Side-chain changes in a minibinder against a Pseudomonas ABM domain-containing protein

The target is an ABM domain-containing protein from Pseudomonas.

Target sequence, possibly one domain of the protein: MSSTASNSIRIRAAQGRADELGEHLNQLLATLRQAPGCLGYELRRDHLDPQRWSVHGQWRSAAEMQAHFNLPAAQGFIDLLARRLACALDFDH

Starting minibinder: NRLIILIEIKVFNPNGERARVRVTAYVRIGSNPPLTFRYEGEVPSKEELIERKALEFLDKIEKPIRKIIVEVLNN

Predicted complex (target, then binder):
Amino acid sequence: MSSTASNSIRIRAAQGRADELGEHLNQLLATLRQAPGCLGYELRRDHLDPQRWSVHGQWRSAAEMQAHFNLPAAQGFIDLLARRLACALDFDH
Amino acid sequence: NRLIILIEIKVFNPNGERARVRVTAYVRIGSNPPLTFRYEGEVPSKEELIERKALEFLDKIEKPIRKIIVEVLNN
Repeated sequence: MSSTASNSIRIRAAQGRADELGEHLNQLLATLRQAPGCLGYELRRDHLDPQRWSVHGQWRSAAEMQAHFNLPAAQGFIDLLARRLACALDFDH
Repeated sequence: NRLIILIEIKVFNPNGERARVRVTAYVRIGSNPPLTFRYEGEVPSKEELIERKALEFLDKIEKPIRKIIVEVLNN
């Protein structure tokens, strides 16, 4: 019986860096997709606000999703802020 | 739960002799009022120095925000 979990993250790019943010997100997600229990990550750019990107992850279980966010995912998304590629993160899970 | 992190970088008096750089992180967890982390300081009004100060403040904000992300997303 499936108890899959999902997460959504919306990222607003720093001014003038929306394309560069997308490139970095692609690289980050390539690594994060390898996490145990990850069924996939989808990356989309907002049509109405091209400064916004969204990431949607699907996971085999909530426990595996939570383990994913303990270290590598949290650090990866925080690095976007530290590098001034992003100015806002919105986590919804 | 919903976790929102917004970073605001403001620069005051960038065309004077000294600029004031302020970096603020607003963190909202669910429907709670936002938590605020703020650092502020002055540097000579040169673009390179303003950027360096902002990066310094972002580095200081990173540690408490990482703790919050881990705690919220694990609950």

Every structure and binding outcome here is a computed prediction, with no experimental measurement behind it.

Trial 1. What does L55Q do? In the starting design, the first parent, L55 sits on the binder's helix and rests against R84 in a target loop.

Result: The design is predicted to bind far more tightly and becomes the parent. Q55 hydrogen bonds to target R84 and the backbone of A82. Binder E51 gains a backbone hydrogen bond to target R84, and binder E62 and R66 bond to target Q75, while binder I5 loses its packing against target L89. Glutamine probably suits this spot because its amide can pair with polar groups that leucine cannot satisfy.

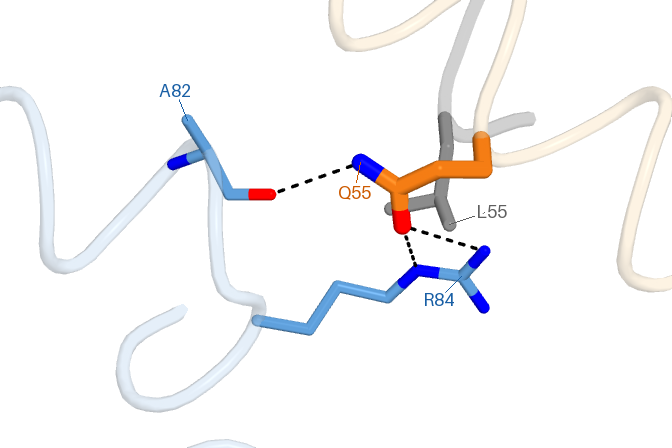
L55Q beside target A82 and R84, with the old side chain gray, the new one orange and target residues blue. Dashes in these pictures mark polar contacts in a single prediction; the text goes by what most predictions agree on, which may be fewer bonds.

Trial 2. How does R2F fare? R2, on the binder's first strand, touches target D90 and D92 and forms a salt bridge with D90, but also lies near the positive charge of target R10.

Result: Predicted binding is about the same, and the parent stays. F2 lies against target F91, D92 and H93 and makes a backbone hydrogen bond with F91. These contacts may make up for the lost salt bridge.

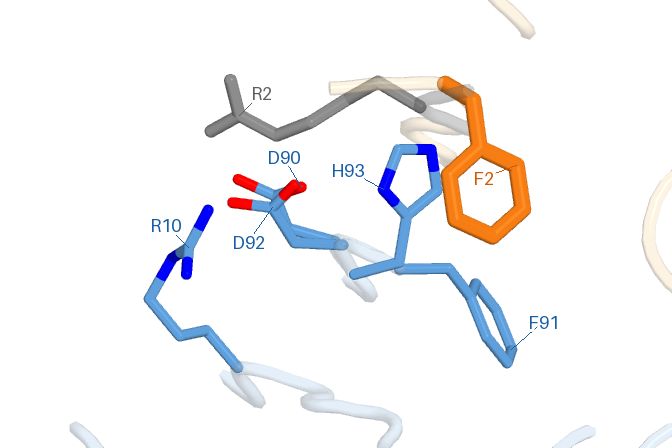
R2F with target R10, D90, F91, D92 and H93.

Trial 3. What happens with L73I? Near the end of the binder's helix, L73 nestles against the rings of target F69, F91 and H93.

Result: The modelled interface holds level, and the change is not kept. I73 still touches target F69 and H93 and trades F91 for Q66. The site seems to accept a differently branched hydrophobic residue of the same size.

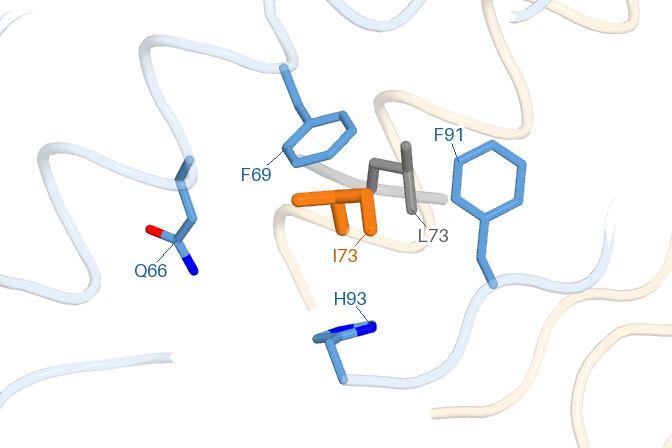
L73I with target Q66, F69, F91 and H93.

Trial 4. What is the effect of L3Y? Binder strand residue L3 meets target F91 through both a backbone hydrogen bond and side-chain packing.

Result: The change is expected to hurt, so leucine stays. Y3 keeps its contacts with target F91 and reaches H93, and binder I5 picks up target L81. However, binder I69 and L73 both lose touch with F91. The larger ring may crowd the binder's helix away from the phenylalanine it shares with the strand.

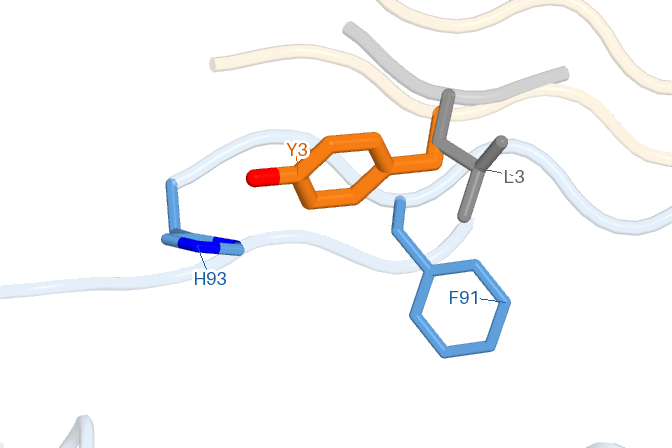
L3Y with target F91 and H93.

Trial 5. What about L58F? On the binder's helix, L58 leans against target R84.

Result: This variant is predicted to bind more weakly and is set aside. F58 touches target A82 as well as R84, but the hydrogen bonds from binder E51 to target R84 and from binder Q55 to the A82 backbone disappear. The ring's extra contact seems to come at the expense of the polar network beside it.

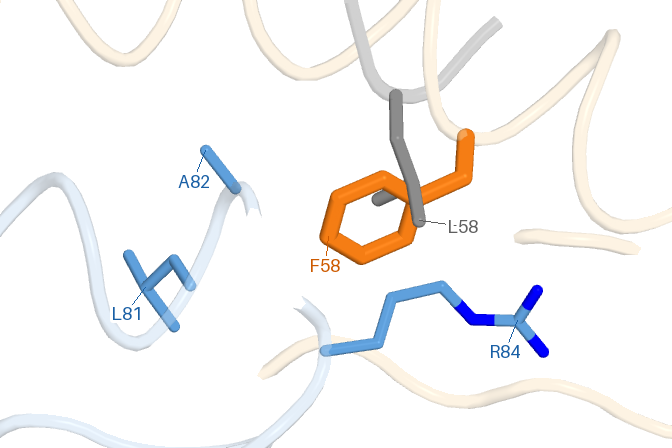
L58F with target L81, A82 and R84.

Trial 6. How does R2N compare with the parent? The binder's arginine lies along target D90 and D92, pairing its charge with D90 while sitting close to target R10.

Result: The change is computed to be unfavorable, and R2 remains. N2 offers only a hydrogen bond to target D90. Asparagine probably gives up the salt bridge without supplying the broad contact that phenylalanine provides in its place.

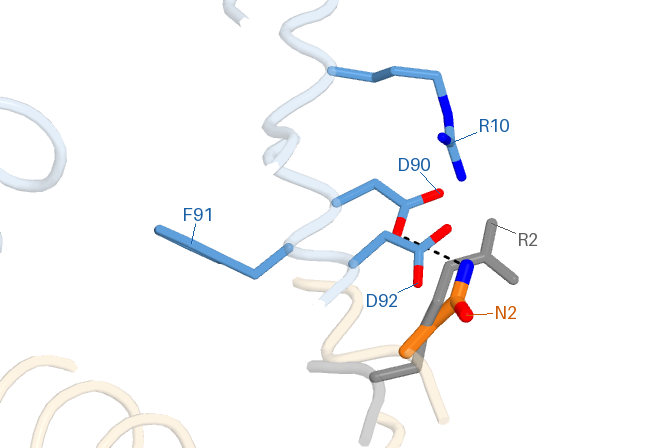
R2N with target R10, D90, F91 and D92.

Trial 7. What comes of R66K? In the parent, binder helix residue R66 hydrogen bonds to Q75 on a target helix.

Result: The modelled interface improves, and K66 joins Q55 in the parent. Lysine keeps the hydrogen bond and also lies against target A74 and Q75. Binder I5 regains target L89, and binder N74 bonds to the backbone of target Q66 and A67. Since the charge is unchanged, the gain may reflect fit, with the slimmer lysine settling closer to the target helix.

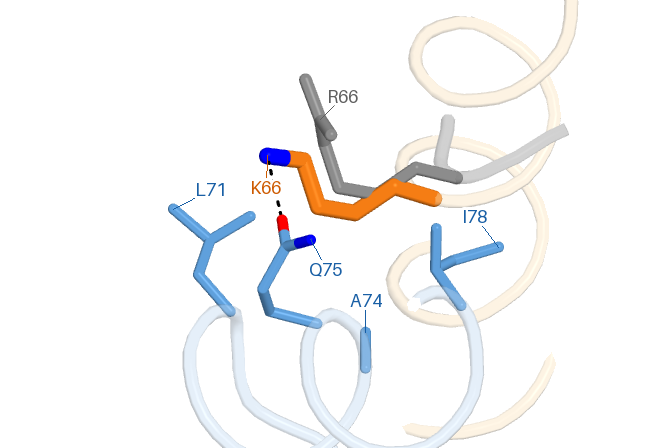
R66K with target L71, A74, Q75 and I78.

Trial 8. What does L3W do? The binder's L3 rests on target F91, and their backbones are hydrogen bonded.

Result: The design is predicted to bind far more weakly and is dropped. W3 retains both kinds of contact with F91, but the binder shifts on the target. Packing is lost between binder R2 and target D92, binder I5 and target L89, and binder E62 and target I78. Tryptophan is probably too bulky to fit without displacing the strand and helix.

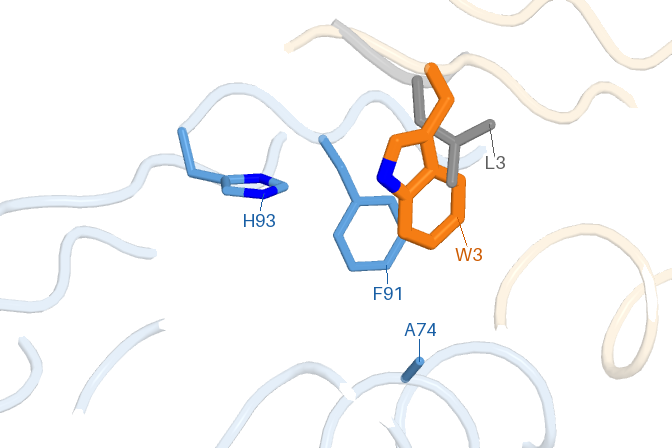
L3W with target A74, F91 and H93.

Trial 9. How does E62L fare? Binder helix residue E62 hydrogen bonds to target Q75, touches I78 and sits near the negatively charged D79.

Result: The change is expected to help, and the parent now carries Q55, L62 and K66. L62 fits against target I78, L81 and A82, and binder L58 also reaches A82, although binder E51 loses its backbone hydrogen bond to target R84. Leucine both covers a nonpolar patch and removes a likely repulsion, and this trial cannot separate those effects.

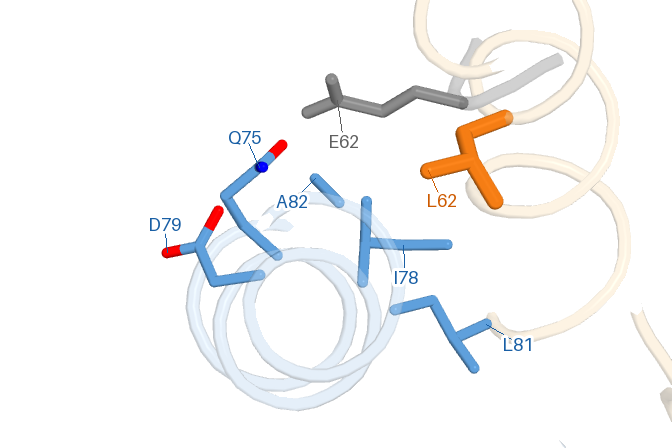
E62L with target Q75, I78, D79, L81 and A82.

Trial 10. What does L3Y do in this parent? Binder L3 still has its backbone hydrogen bond and side-chain contact with target F91.

Result: The modelled interface deteriorates, and L3 is retained. Y3 holds on to F91, binder I5 gains target L81, and binder E51 recovers its backbone bond to target R84. Yet binder L62 and I65 lose target I78, and binder I69 loses target A74. The details differ from trial 4, but a large ring here again appears to disturb the helix's packing.

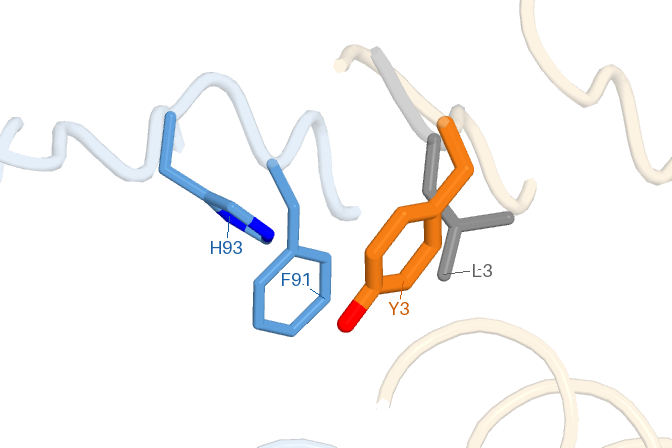
L3Y beside target F91 and H93.

Trial 11. What happens with L73N? The binder's helical L73 contacts target F69, F91 and H93.

Result: Weaker binding is predicted, so the parent stands. N73 touches target F69 and H93 and hydrogen bonds to H93, but no longer reaches F91. Binder N74 trades its bonds to the backbone of target Q66 and A67 for a bond to N70, and binder V70 loses target L71. Given that isoleucine is tolerated, this aromatic cluster seems to prefer a hydrophobic partner.

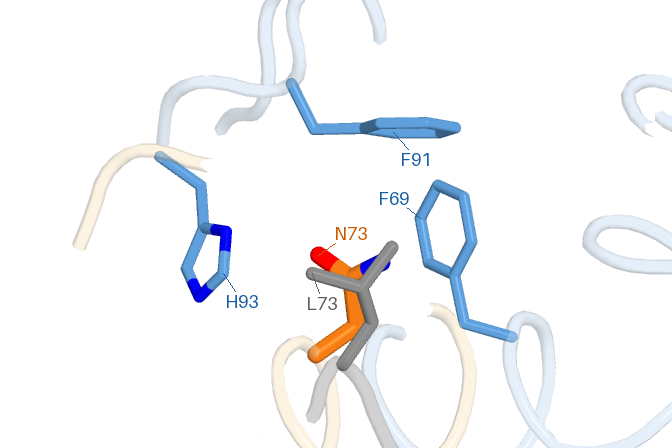
L73N with target F69, F91 and H93.

Trial 12. What is the effect of R2L? In this parent, binder R2 forms salt bridges with target D90 and D92, lies against D92 and remains near target R10.

Result: The change is computed to be strongly unfavorable and is discarded. L2 makes no consistent contact with the target, and the binder adopts a different pose. Leucine cannot pair with the aspartates and does not reproduce the contacts that phenylalanine makes in an earlier parent, so this end of the strand may lose its anchor.

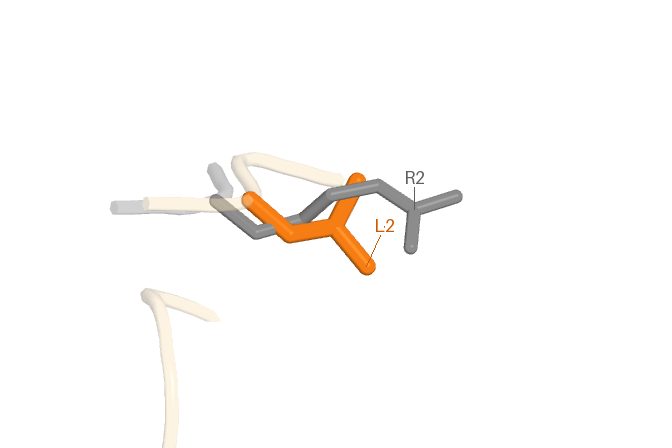
R2L, with the old binder superimposed on the new pose and no target residues drawn.

Trial 13. What about V70I? On the binder's helix, V70 touches target L71.

Result: Predicted binding is essentially unchanged, and valine stays. I70 reaches target N70 and A74 in addition to L71, while binder N74 loses its hydrogen bond to the backbone of target Q66. The gain and the loss may roughly cancel.

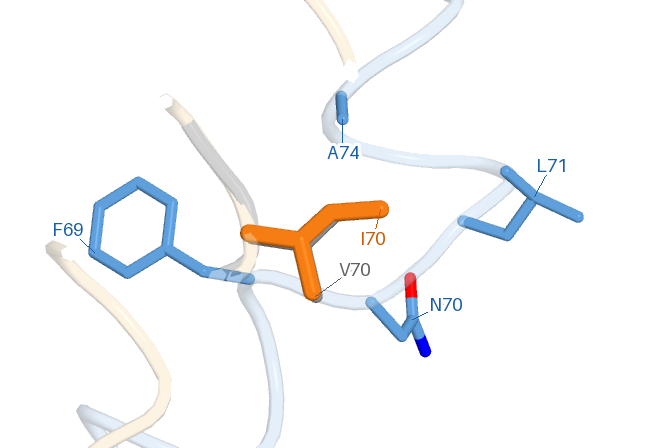
V70I with target F69, N70, L71 and A74.

Trial 14. How does I9F compare? I9, farther along the binder's first strand, sits against target R84.

Result: The change is expected to be neutral and is not carried forward. F9 also meets R84. Binder E51 regains its backbone hydrogen bond to that arginine, while binder L58 loses contact with it. The ring seems to rearrange the contacts around R84 with no net benefit.

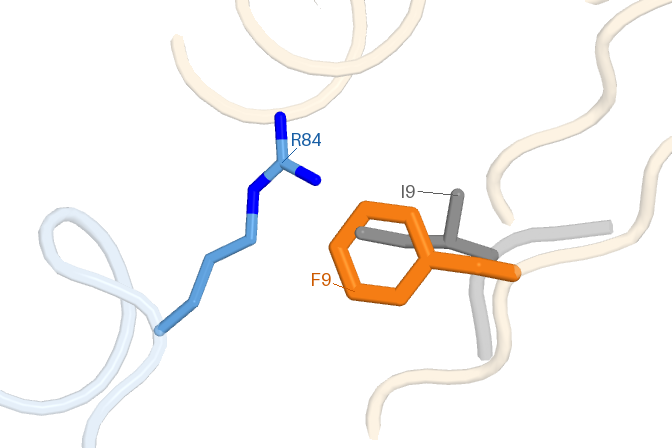
I9F with target R84.

Trial 15. What does D59Y do? Binder helix residue D59 only grazes target A82.

Result: The modelled interface neither improves nor deteriorates, and D59 stays. Y59 makes fuller contact with A82. This position probably lies at the rim of the interface, where covering more of a small alanine adds little.

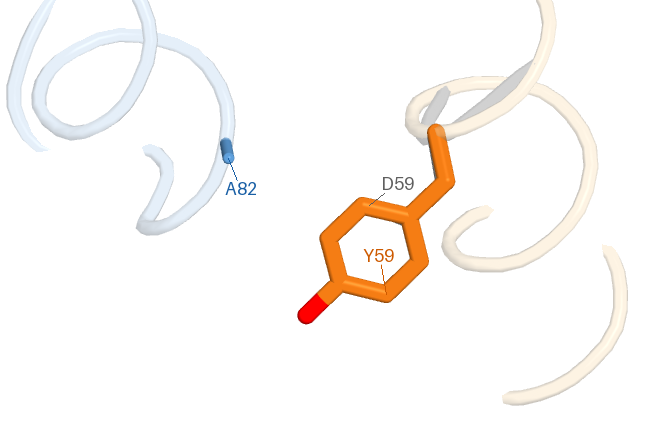
D59Y with target A82.

Trial 16. What comes of I65V? On the binder's helix, I65 rests against target I78.

Result: The variant is predicted to bind about as tightly as the parent, which is kept. V65 still reaches I78, suggesting that isoleucine's extra carbon is dispensable here.

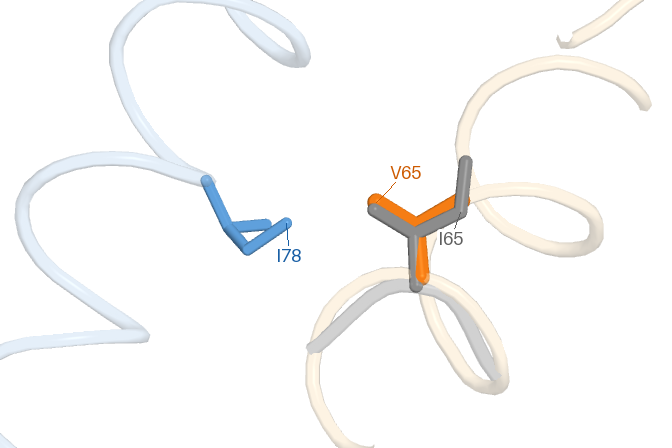
I65V with target I78.

Trial 17. How does I4Y fare? Binder strand residue I4 lies against D90 on the neighboring target strand.

Result: Computed binding stays about level, and the parent is unchanged. Y4 keeps the D90 contact. Hydrogen bonds from binder N1 to the backbone of target H93 and from binder N74 to the backbone of target Q66 are lost. The contacts do not explain why those losses carry no clear cost.

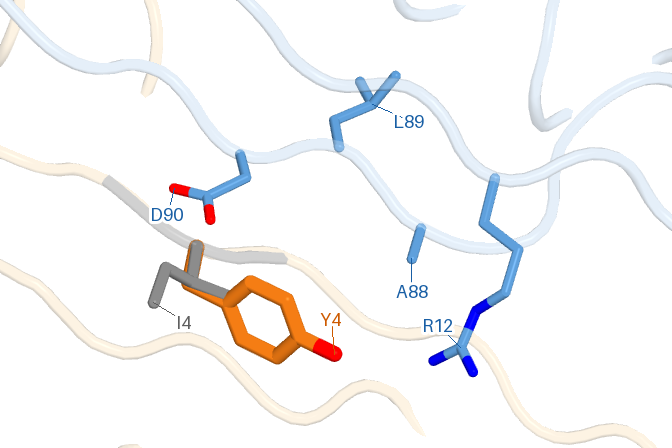
I4Y with target R12, A88, L89 and D90.

Trial 18. What happens with I4V? This change shortens the same binder isoleucine that touches target D90.

Result: No clear difference in binding is predicted, so I4 remains. V4 still meets D90. Binder N1 exchanges its backbone bond with target H93 for packing and a hydrogen bond with D90. Binder R2 loses its D90 salt bridge, moves away from target R10 and gains a backbone bond with target F91. With both tyrosine and valine accepted, size seems to matter little at position 4.

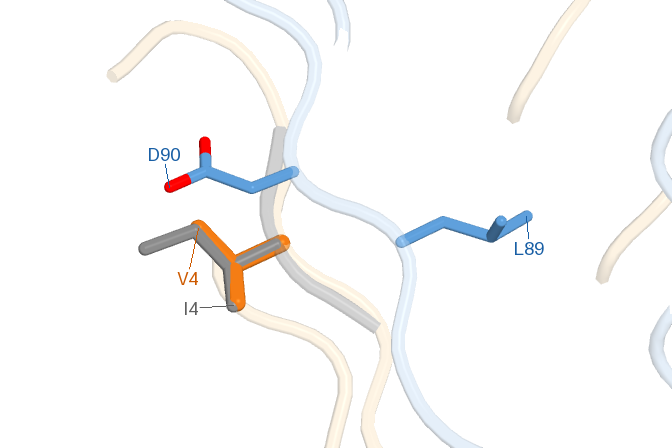
I4V with target L89 and D90.

Trial 19. What is the effect of I5H? Binder strand residue I5 pairs its backbone with target L89 and also packs against that leucine.

Result: The modelled interface deteriorates sharply, and the change is dropped. H5 keeps the backbone hydrogen bond but loses the packing. Binder I65 loses target I78, binder V70 loses target L71, and binder N74 swaps its bond to the backbone of target Q66 for a bond to N70. A polar ring probably fits poorly in this hydrophobic spot and unsettles the helix too.

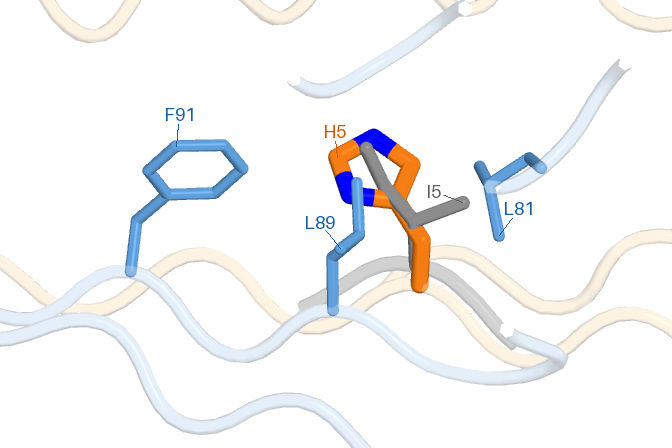
I5H with target L81, L89 and F91.

The best design in the series carries L55Q, E62L and R66K. It is predicted to bind far more tightly than the starting design, and its interface is modelled with confidence.

Final sequence: NRLIILIEIKVFNPNGERARVRVTAYVRIGSNPPLTFRYEGEVPSKEELIERKAQEFLDKILKPIKKIIVEVLNN

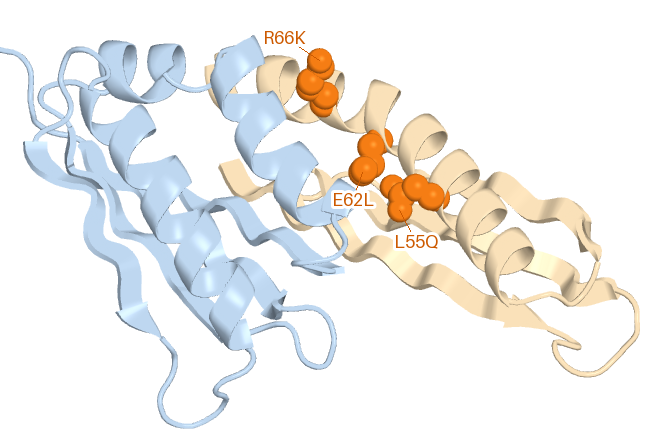
The whole final complex, with the target pale blue, the binder pale orange and the side chains that differ from the start as orange spheres.

Against this target, the predictions favor a binder that pairs a strand with the backbone of target C87, L89, F91 and H93, and lays a helix across the adjacent surface from F69 to R84. On the binder's strand, they favor aliphatic side chains at L3 and I5, with I7 also reaching target L81. Binder position 2 suits an arginine facing target D90 and D92, although phenylalanine does about as well in the parent where it is tried.

On the binder's helix, the predictions favor hydrophobic residues at 62, 65 and 69 around target I78, and leucine or isoleucine at 73 beside target F69 and H93. The favored polar residues are glutamine at 55, bonding to target R84 and the A82 backbone, and lysine at 66, bonding to target Q75. Binder positions 4, 9, 59, 65 and 70 tolerate the changes tried without a predicted gain.

The predictions argue against tyrosine or tryptophan at binder position 3, phenylalanine at 58, histidine at 5, asparagine at 73, asparagine or leucine at 2, and a negative charge at 62 near target D79. Overall, they favor side chains that match the polarity of the surface they face and are compact enough to leave their neighbors' contacts in place.